Reading a nanobody interface on a GntR-type helix-turn-helix domain

The target is an HTH gntR-type domain-containing protein from Pseudomonadota, a member of a class best known for DNA-binding transcription regulators. The site poses a mixed chemical problem. Greasy side chains, with a tryptophan among them, lie close to acidic residues, a lone arginine and exposed backbone. A binder has to bury the first group while giving the others suitable polar partners.

The binder is a nanobody, a single antibody domain that reaches its target mostly through three loops, CDR1 to CDR3. Residues in both chains are numbered sequentially along the sequences shown, not by an antibody scheme.

Target sequence: MEGVSTQQIVEKVWLSIAERRLRPGVQLKEEKMAEIFDVSRARIRQALASLKREGLVDILPNRGAFVCKLLSGKPGMFSL

Starting nanobody: EVQLVESGGGLVQAGGSLRLSCVASGITLSGRIMAWYRQPPGNERDWVATIFRERTAYADSVKGRFTVSRDNAKNTLYLQMNSLEPEDTATYYCWDDRSDIWGQGTLVTVSS

Predicted complex (target, then binder):
Amino acid sequence: MEGVSTQQIVEKVWLSIAERRLRPGVQLKEEKMAEIFDVSRARIRQALASLKREGLVDILPNRGAFVCKLLSGKPGMFSL
Amino acid sequence: EVQLVESGGGLVQAGGSLRLSCVASGITLSGRIMAWYRQPPGNERDWVATIFRERTAYADSVKGRFTVSRDNAKNTLYLQMNSLEPEDTATYYCWDDRSDIWGQGTLVTVSS
Repeated sequence: MEGVSTQQIVEKVWLSIAERRLRPGVQLKEEKMAEIFDVSRARIRQALASLKREGLVDILPNRGAFVCKLLSGKPGMFSL
Repeated sequence: EVQLVESGGGLVQAGGSLRLSCVASGITLSGRIMAWYRQPPGNERDWVATIFRERTAYADSVKGRFTVSRDNAKNTLYLQMNSLEPEDTATYYCWDDRSDIWGQGTLVTVSS
């Protein structure tokens, strides 16, 4: 049984970022996303890794995943 | 200093096409989130399209009719608008996410 694919999750998050529904610096909580998409947390982690490789998300150790702030220029947590 | 200058607007009949340009100076467009917005007369500014690297996204009202693209060599963002409708009448703005800078806008008027 296939559920929502990693690529589908990536596309939905991209669209939300592109429309500014997900603002820079907003946290993307794995458990919440797993619930929303009705998939495993492992599937969410795969999607977040893909988004990180594209520069759309930052993953901070012990802090979680965040929508990347392209304007800040600071590594890690966004202050804006 | 960052400047964005839109051009290509004008009067066109419904069903027609226009290509808008946004020439940037003071920044390099590659690797940035860039977007087109539009402000219909007497209304709020609405999102139209966004481009980031190879990714594009469009408002539902323009999907299949508008195409955003960029030419990194000319440091220019484009919006190709096809099958124009009177509801597309607006001032179109180019926006750079990183600097939060807008252009001055270019007016598109679509007559029926």

Structures and outcomes here are all computed: a structure prediction model models each complex, and each effect comes from comparing its interface scores, with nothing measured in a laboratory.

In the starting model, CDR2 does most of the work. The binder's Arg55 forms salt bridges with the target's Glu11 and Glu54 and lies against Trp14. Phe52 covers Trp14 and Leu56, and Ala57 also touches Trp14. The side chain of Thr50 hydrogen-bonds to the backbone of Ala18, that of Arg53 to the backbone of Glu54, and the backbone of Thr56 bonds to Trp14. Framework Trp47 rests on Ala18 and Glu19, while Trp95 in CDR3 meets Arg20.

Round 1 combines Thr56Tyr in CDR2 with Asp97Met in CDR3. Computed against the best design so far, here the start, the pair is strongly negative for binding, and the start stands. Thr56 had its backbone hydrogen bond to Trp14, and Asp97 only grazed Leu71. The model no longer settles on a reliable arrangement, so the new contacts cannot be read. Met removes a negative charge in a loop that lies near the target's Arg20, which may contribute, but the two changes cannot be separated.

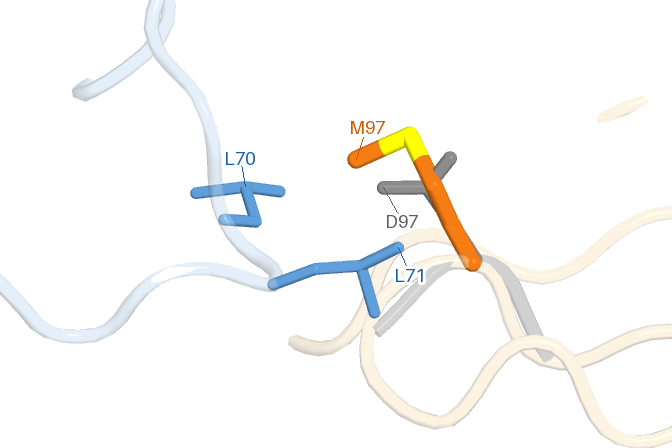
Asp97Met, with the old side chain in gray, the new one in orange and the target's Leu70 and Leu71 in blue; the variant is laid onto the earlier design's pose. Throughout, dashed lines are the polar contacts of just the one model drawn; the text counts only contacts that most of the models share.

Round 2 makes one substitution, Ile33Phe in CDR1. Taken on its own, it appears to favor binding in the model, and it is carried forward. Ile33 had no steady contact with the target; Phe33 reaches Trp14, Ile17, Ala18, Arg20 and Leu71. Trp47 also gains Leu15, and the side chain of Asp97 bonds to the backbone of Ser72, while Trp95 lets go of Arg20. The likely reason is that a large aromatic ring covers more of this greasy surface than Ile does.

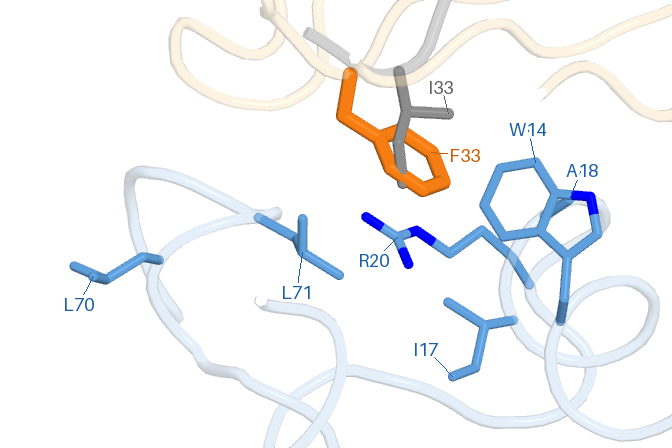
Ile33Phe, shown with the target's Trp14, Ile17, Ala18, Arg20, Leu70 and Leu71.

Round 3 tries Thr50Glu in CDR2 together with Asp100Phe in CDR3. The pair probably impairs binding, by a large predicted margin, and is not kept. Thr50 touches Ala18 and bonds through its side chain to that residue's backbone, whereas Asp100 has no steady contact to lose. The pose is too uncertain to show what replaces them. Glu is larger than Thr and may not fit the same close contact, though Phe100 could equally be at fault.

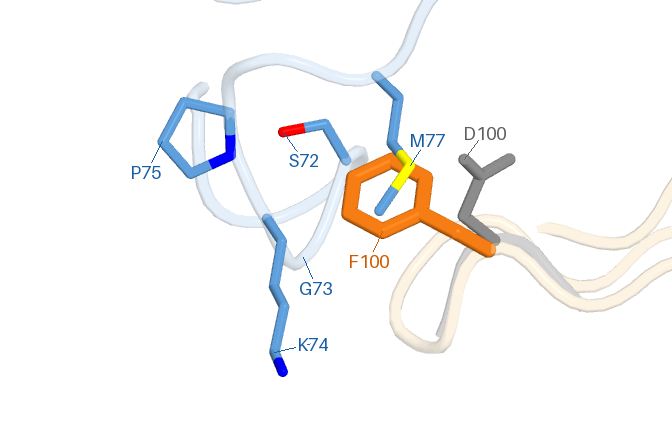
Asp100Phe, shown with the target's Ser72, Gly73, Lys74, Pro75 and Met77; the variant is laid onto the earlier design's pose.

Round 4 joins Ala57Tyr in CDR2 to Asp97Gln in CDR3. Within the binder, these changes sharply decrease its predicted affinity for the target, so the best design so far is unchanged. Ala57 sits against Trp14. Asp97 now has a salt bridge with Arg20, contacts with Leu71 and Ser72, and a side-chain bond to the Ser72 backbone. No trustworthy pose emerges for the variant. Gln is neutral and cannot keep the salt bridge, a plausible part of the loss, but Tyr57 is a big change too.

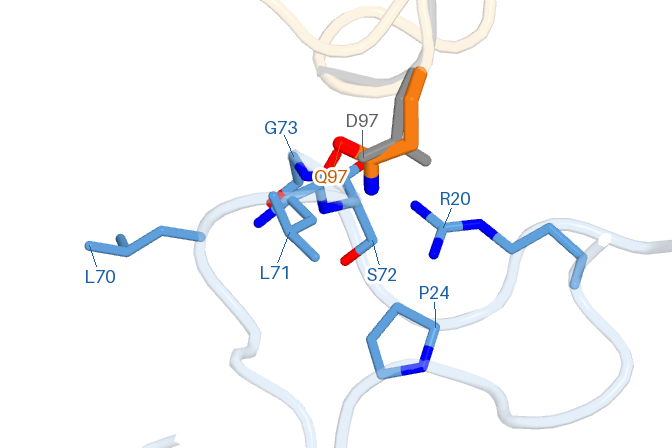
Asp97Gln, shown with the target's Arg20, Pro24, Leu70, Leu71, Ser72 and Gly73; the variant is laid onto the earlier design's pose.

Round 5 returns to CDR1 with Phe33Val and adds Asp100Ile in CDR3. Against the target, the pair makes for a much worse binder by prediction, and it is set aside. Phe33 spans Trp14, Ile17, Ala18, Arg20 and Leu71; Asp100 still makes no steady contact. The variant's placement is unreliable. Val is greasy but much smaller than Phe, so it probably cannot cover the same surface, although Ile100 may share the blame.

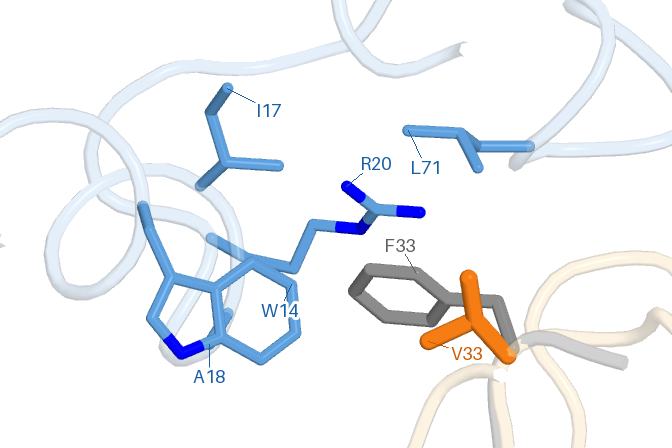
Phe33Val, shown with the target's Trp14, Ile17, Ala18, Arg20 and Leu71; the variant is laid onto the earlier design's pose.

Round 6 pairs Leu29Ile in CDR1 with Asp97Glu in CDR3. Together they appear beneficial to predicted binding, and both are carried forward. Residue 29 has no steady target contact before or after. Glu97 keeps the salt bridge with Arg20 and the contact with Leu71 but gives up those with Ser72. Nearby, Trp95 regains Arg20 and the binder's Arg98 meets Ser72. Keeping the negative charge likely preserves the match to Arg20; which substitution brings the gain remains open.

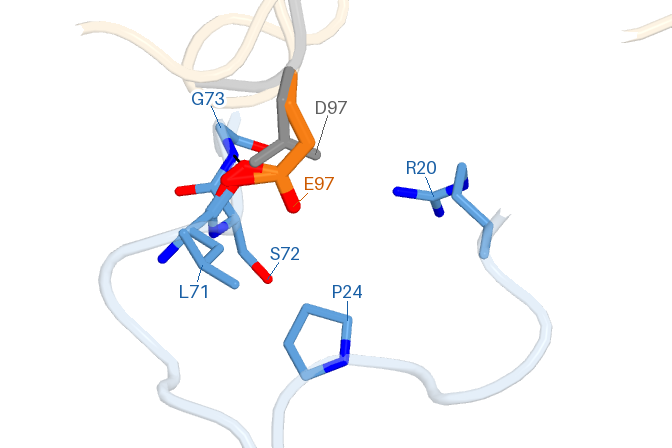
Asp97Glu, shown with the target's Arg20, Pro24, Leu71, Ser72 and Gly73.

Round 7 changes two CDR2 residues, Phe52Ser and Tyr58Leu. Computed against the best design so far, the result is strongly negative for binding, and neither is kept. Phe52 lies over Trp14, Gly55, Leu56 and Leu71, while Tyr58 makes only slight contact with Leu15. The model loses confidence in how the variant sits. Ser is small and polar, a poor substitute for an aromatic ring on a greasy patch, which probably matters, though the pair leaves Leu58's share unknown.

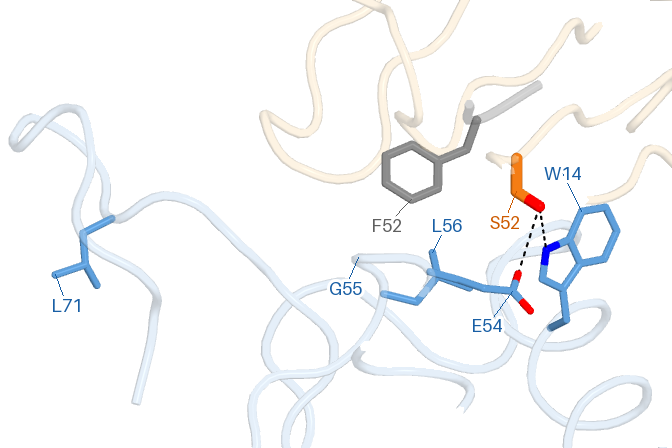
Phe52Ser, shown with the target's Trp14, Glu54, Gly55, Leu56 and Leu71.

Round 8 reverses charge at two places, with Glu54Arg in CDR2 and Arg98Glu in CDR3. Taken as a pair, they appear to favor binding in the model, and both are carried forward. The binder's residue 54 has no steady contact in either form, and residue 98 touches Ser72 in both. The shifts lie next door: the backbone of Phe33 now bonds to Ser72, and Glu97 bonds to Ser72 but drops its salt bridge with Arg20. These contacts do not show which change helps, or why.

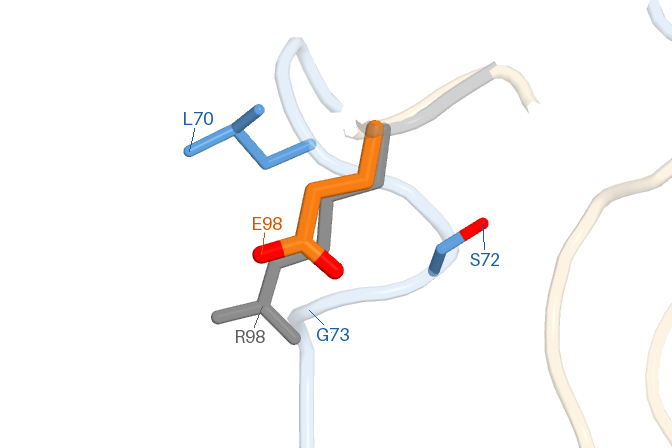
Arg98Glu, shown with the target's Leu70, Ser72 and Gly73; the old binder is laid onto the new pose.

Round 9 puts Phe33Arg in CDR1 alongside Arg55Lys in CDR2. The pair probably impairs binding, again by a large predicted margin, and is dropped. Phe33 had covered Ile17, Ala18 and Leu71; Arg33 touches only Leu70. Lys55 still meets Trp14 and Glu54 and adds Leu56, but both salt bridges, to Glu11 and Glu54, are gone. Glu97 recovers its salt bridge with Arg20, yet Trp47 loses its side-chain bond to the Ala18 backbone. A charged side chain is likely a poor replacement for Phe on this greasy surface, but Lys55 may also cost something.

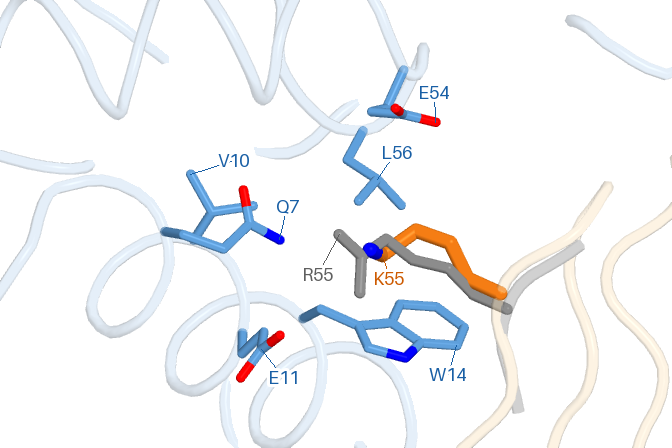
Arg55Lys, shown with the target's Gln7, Val10, Glu11, Trp14, Glu54 and Leu56.

Round 10 tests Arg55Pro in CDR2 alone. Within the binder, this change sharply decreases its predicted affinity for the target, and Arg55 stays. Pro55 still touches Trp14, but the salt bridges with Glu11 and Glu54 disappear. Phe33 gains contact with Trp14, evidently without making up the difference. Pro has no charge to offer two acidic partners, which probably explains much of the drop.

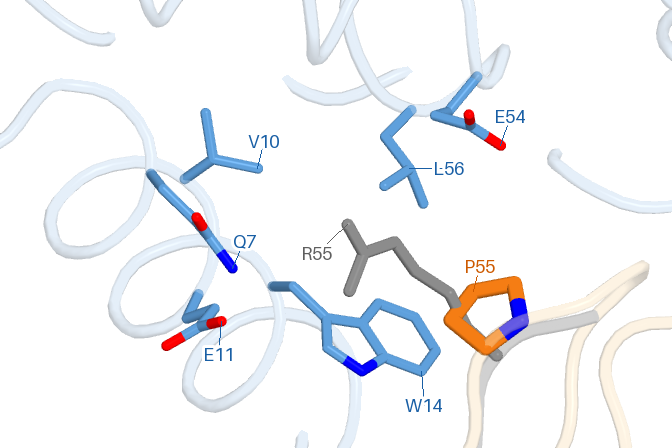
Arg55Pro, shown with the target's Gln7, Val10, Glu11, Trp14, Glu54 and Leu56.

Round 11 alters neighbors in CDR2, Phe52Ile and Arg53His. Against the target, the two make for a much worse binder by prediction, and neither is adopted. Ile52 keeps Trp14 and Leu56 but trades Leu71 for Leu70. Arg53 had bonded through its side chain to the backbone of Glu54 and Lys74; His53 finds no steady contact. Trp47 also loses Leu15, and Glu97 its bond to Ser72. His is shorter than Arg and may not reach the same partners, but Ile52 changes the interface too.

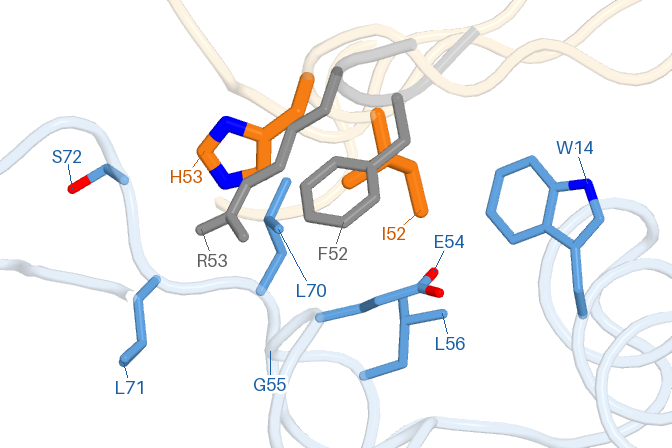
Phe52Ile and Arg53His, shown with the target's Trp14, Glu54, Gly55, Leu56, Leu70, Leu71 and Ser72.

Round 12 keeps Phe52 and combines Arg53His with Ala57Ile, both in CDR2. The pair appears strongly detrimental to predicted binding, and the best design so far stands. At risk are Arg53's bonds to the backbone of Glu54 and Lys74 and Ala57's contact with Trp14. The variant has no dependable pose in which to follow them. Ile is bulkier than Ala and may crowd Trp14, but His53 is an equally possible cause.

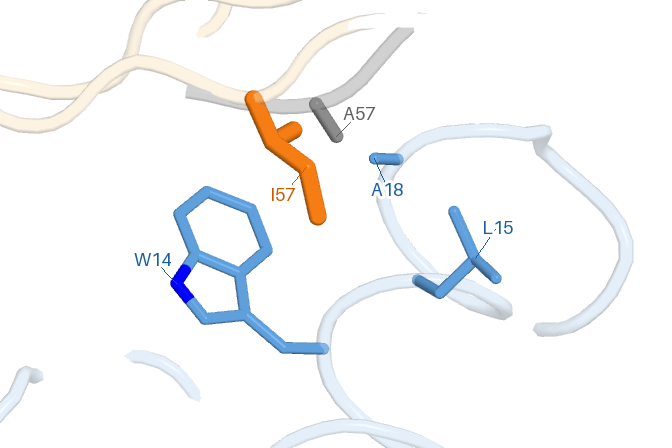
Ala57Ile, shown with the target's Trp14, Leu15 and Ala18.

Round 13 sets Thr56Ile in CDR2 beside Glu98Arg in CDR3. Computed against the best design so far, the pair is about flat for binding, so it is not carried forward. Ile56 loses the backbone bond to Trp14 and keeps only a faint contact there. Arg98 still touches Ser72 and adds a hydrogen bond to it, while Phe33 and Glu97 lose theirs to the same residue. Gains and losses may roughly cancel, though the pair cannot show whether each change is neutral alone.

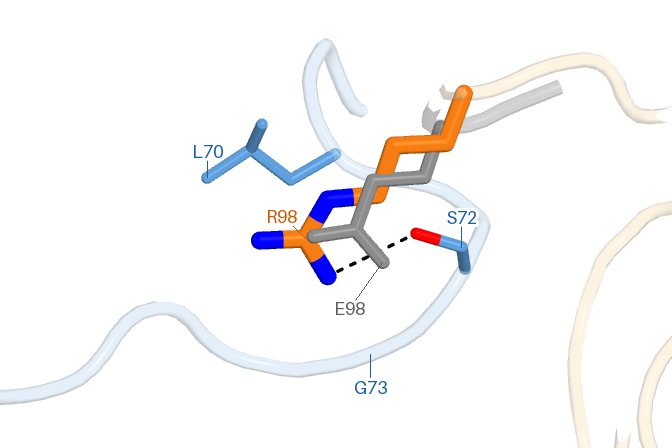
Glu98Arg, shown with the target's Leu70, Ser72 and Gly73.

Round 14 makes the single CDR2 substitution Thr50Gln. Taken on its own, it appears to disfavor binding strongly in the model, and Thr50 remains. Thr50 touches Ala18 and its side chain bonds to the Ala18 backbone. Gln can also form hydrogen bonds, yet the model finds no secure placement for it. Its greater length is the likelier problem, since polarity is retained.

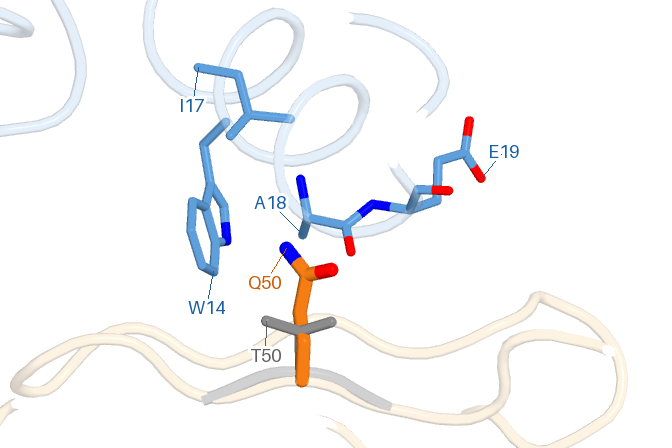
Thr50Gln, shown with the target's Trp14, Ile17, Ala18 and Glu19; the variant is laid onto the earlier design's pose.

Round 15 combines Phe33Ile in CDR1 with Arg55Lys in CDR2. The pair probably impairs binding, with a large predicted loss, and is rejected. Phe33's contacts with Ile17, Ala18 and Leu71 are at stake, as are Arg55's salt bridges with Glu11 and Glu54. The predicted pose is too unsure to say which survive. Ile offers less surface than Phe, consistent with a loss, but Lys55 may contribute even though it keeps the positive charge.

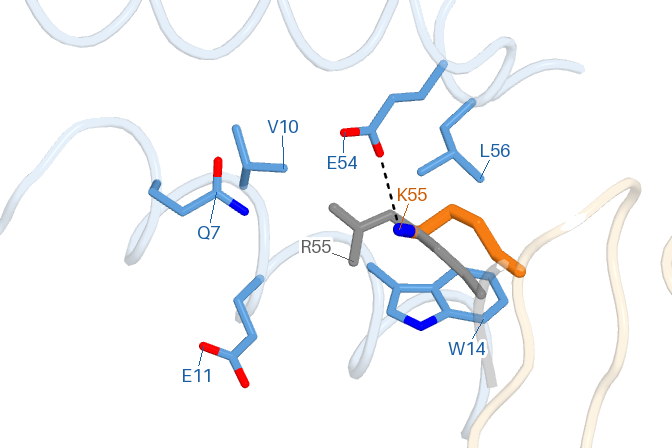
Arg55Lys, shown with the target's Gln7, Val10, Glu11, Trp14, Glu54 and Leu56.

Round 16 tries Phe52Val in CDR2 by itself. Within the binder, this change sharply decreases its predicted affinity for the target, and Phe52 is retained. Val52 still touches Trp14 and Leu56 but no longer reaches Leu71, and Glu97 loses its hydrogen bond to Ser72. Val is greasy, so the shortfall is probably one of size and aromatic surface.

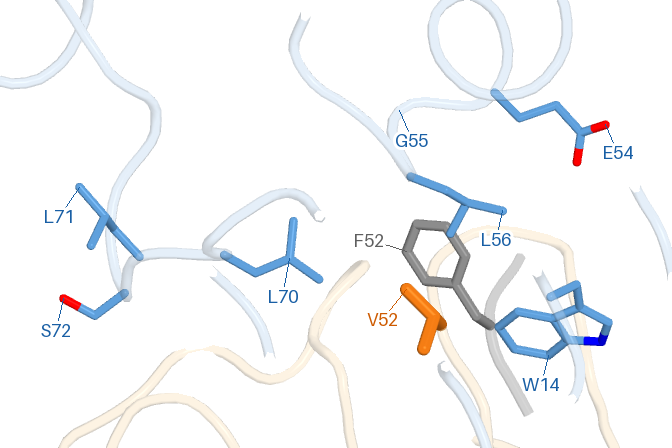
Phe52Val, shown with the target's Trp14, Glu54, Gly55, Leu56, Leu70, Leu71 and Ser72.

The overall best is therefore the design reached in round 8, carrying Leu29Ile, Ile33Phe, Glu54Arg, Asp97Glu and Arg98Glu. It is predicted to be far better than the start, with a confidently modelled interface.

Final nanobody: EVQLVESGGGLVQAGGSLRLSCVASGITISGRFMAWYRQPPGNERDWVATIFRRRTAYADSVKGRFTVSRDNAKNTLYLQMNSLEPEDTATYYCWDEESDIWGQGTLVTVSS

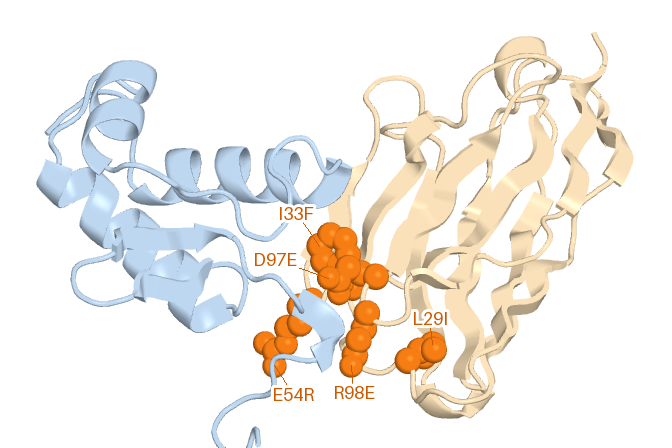
The whole final complex, with the target in pale blue, the binder in pale orange and the side chains that differ from the start as orange spheres.

What this target wants, as far as the predictions go, is a greasy, aromatic core framed by well-placed polar contacts. They favor Phe at binder positions 33 and 52. Gaining Phe33 helps by itself and replacing Phe52 with Val hurts by itself; the other replacements at these positions also fare badly, but only in pairs.

Position 50 favors a compact Thr bonded to the Ala18 backbone: Gln fails alone, and Glu fails in a pair. Position 55 favors Arg facing Glu11 and Glu54. Pro fails alone, and Lys fails twice, each time alongside a change at Phe33, so its own cost is unsettled. Arg53 looks worth keeping for its reach to the backbone of Glu54 and Lys74, and a small Ala57 beside Trp14 also looks prudent, though the evidence for both comes from pairs.

In CDR3, an acidic residue at 97 suits the surroundings of Arg20 and Ser72. Glu is in the best design, while Met and Gln appear only in losing pairs. Position 98 seems more forgiving, since Glu and Arg both touch Ser72. Position 56 is unclear: Ile is part of a neutral pair, Tyr of a poor one. The benefit of Ile29 and Arg54 cannot be separated from their partners.

The main things to avoid are shrinking the aromatic residues, lengthening residue 50 and removing the charge at 55.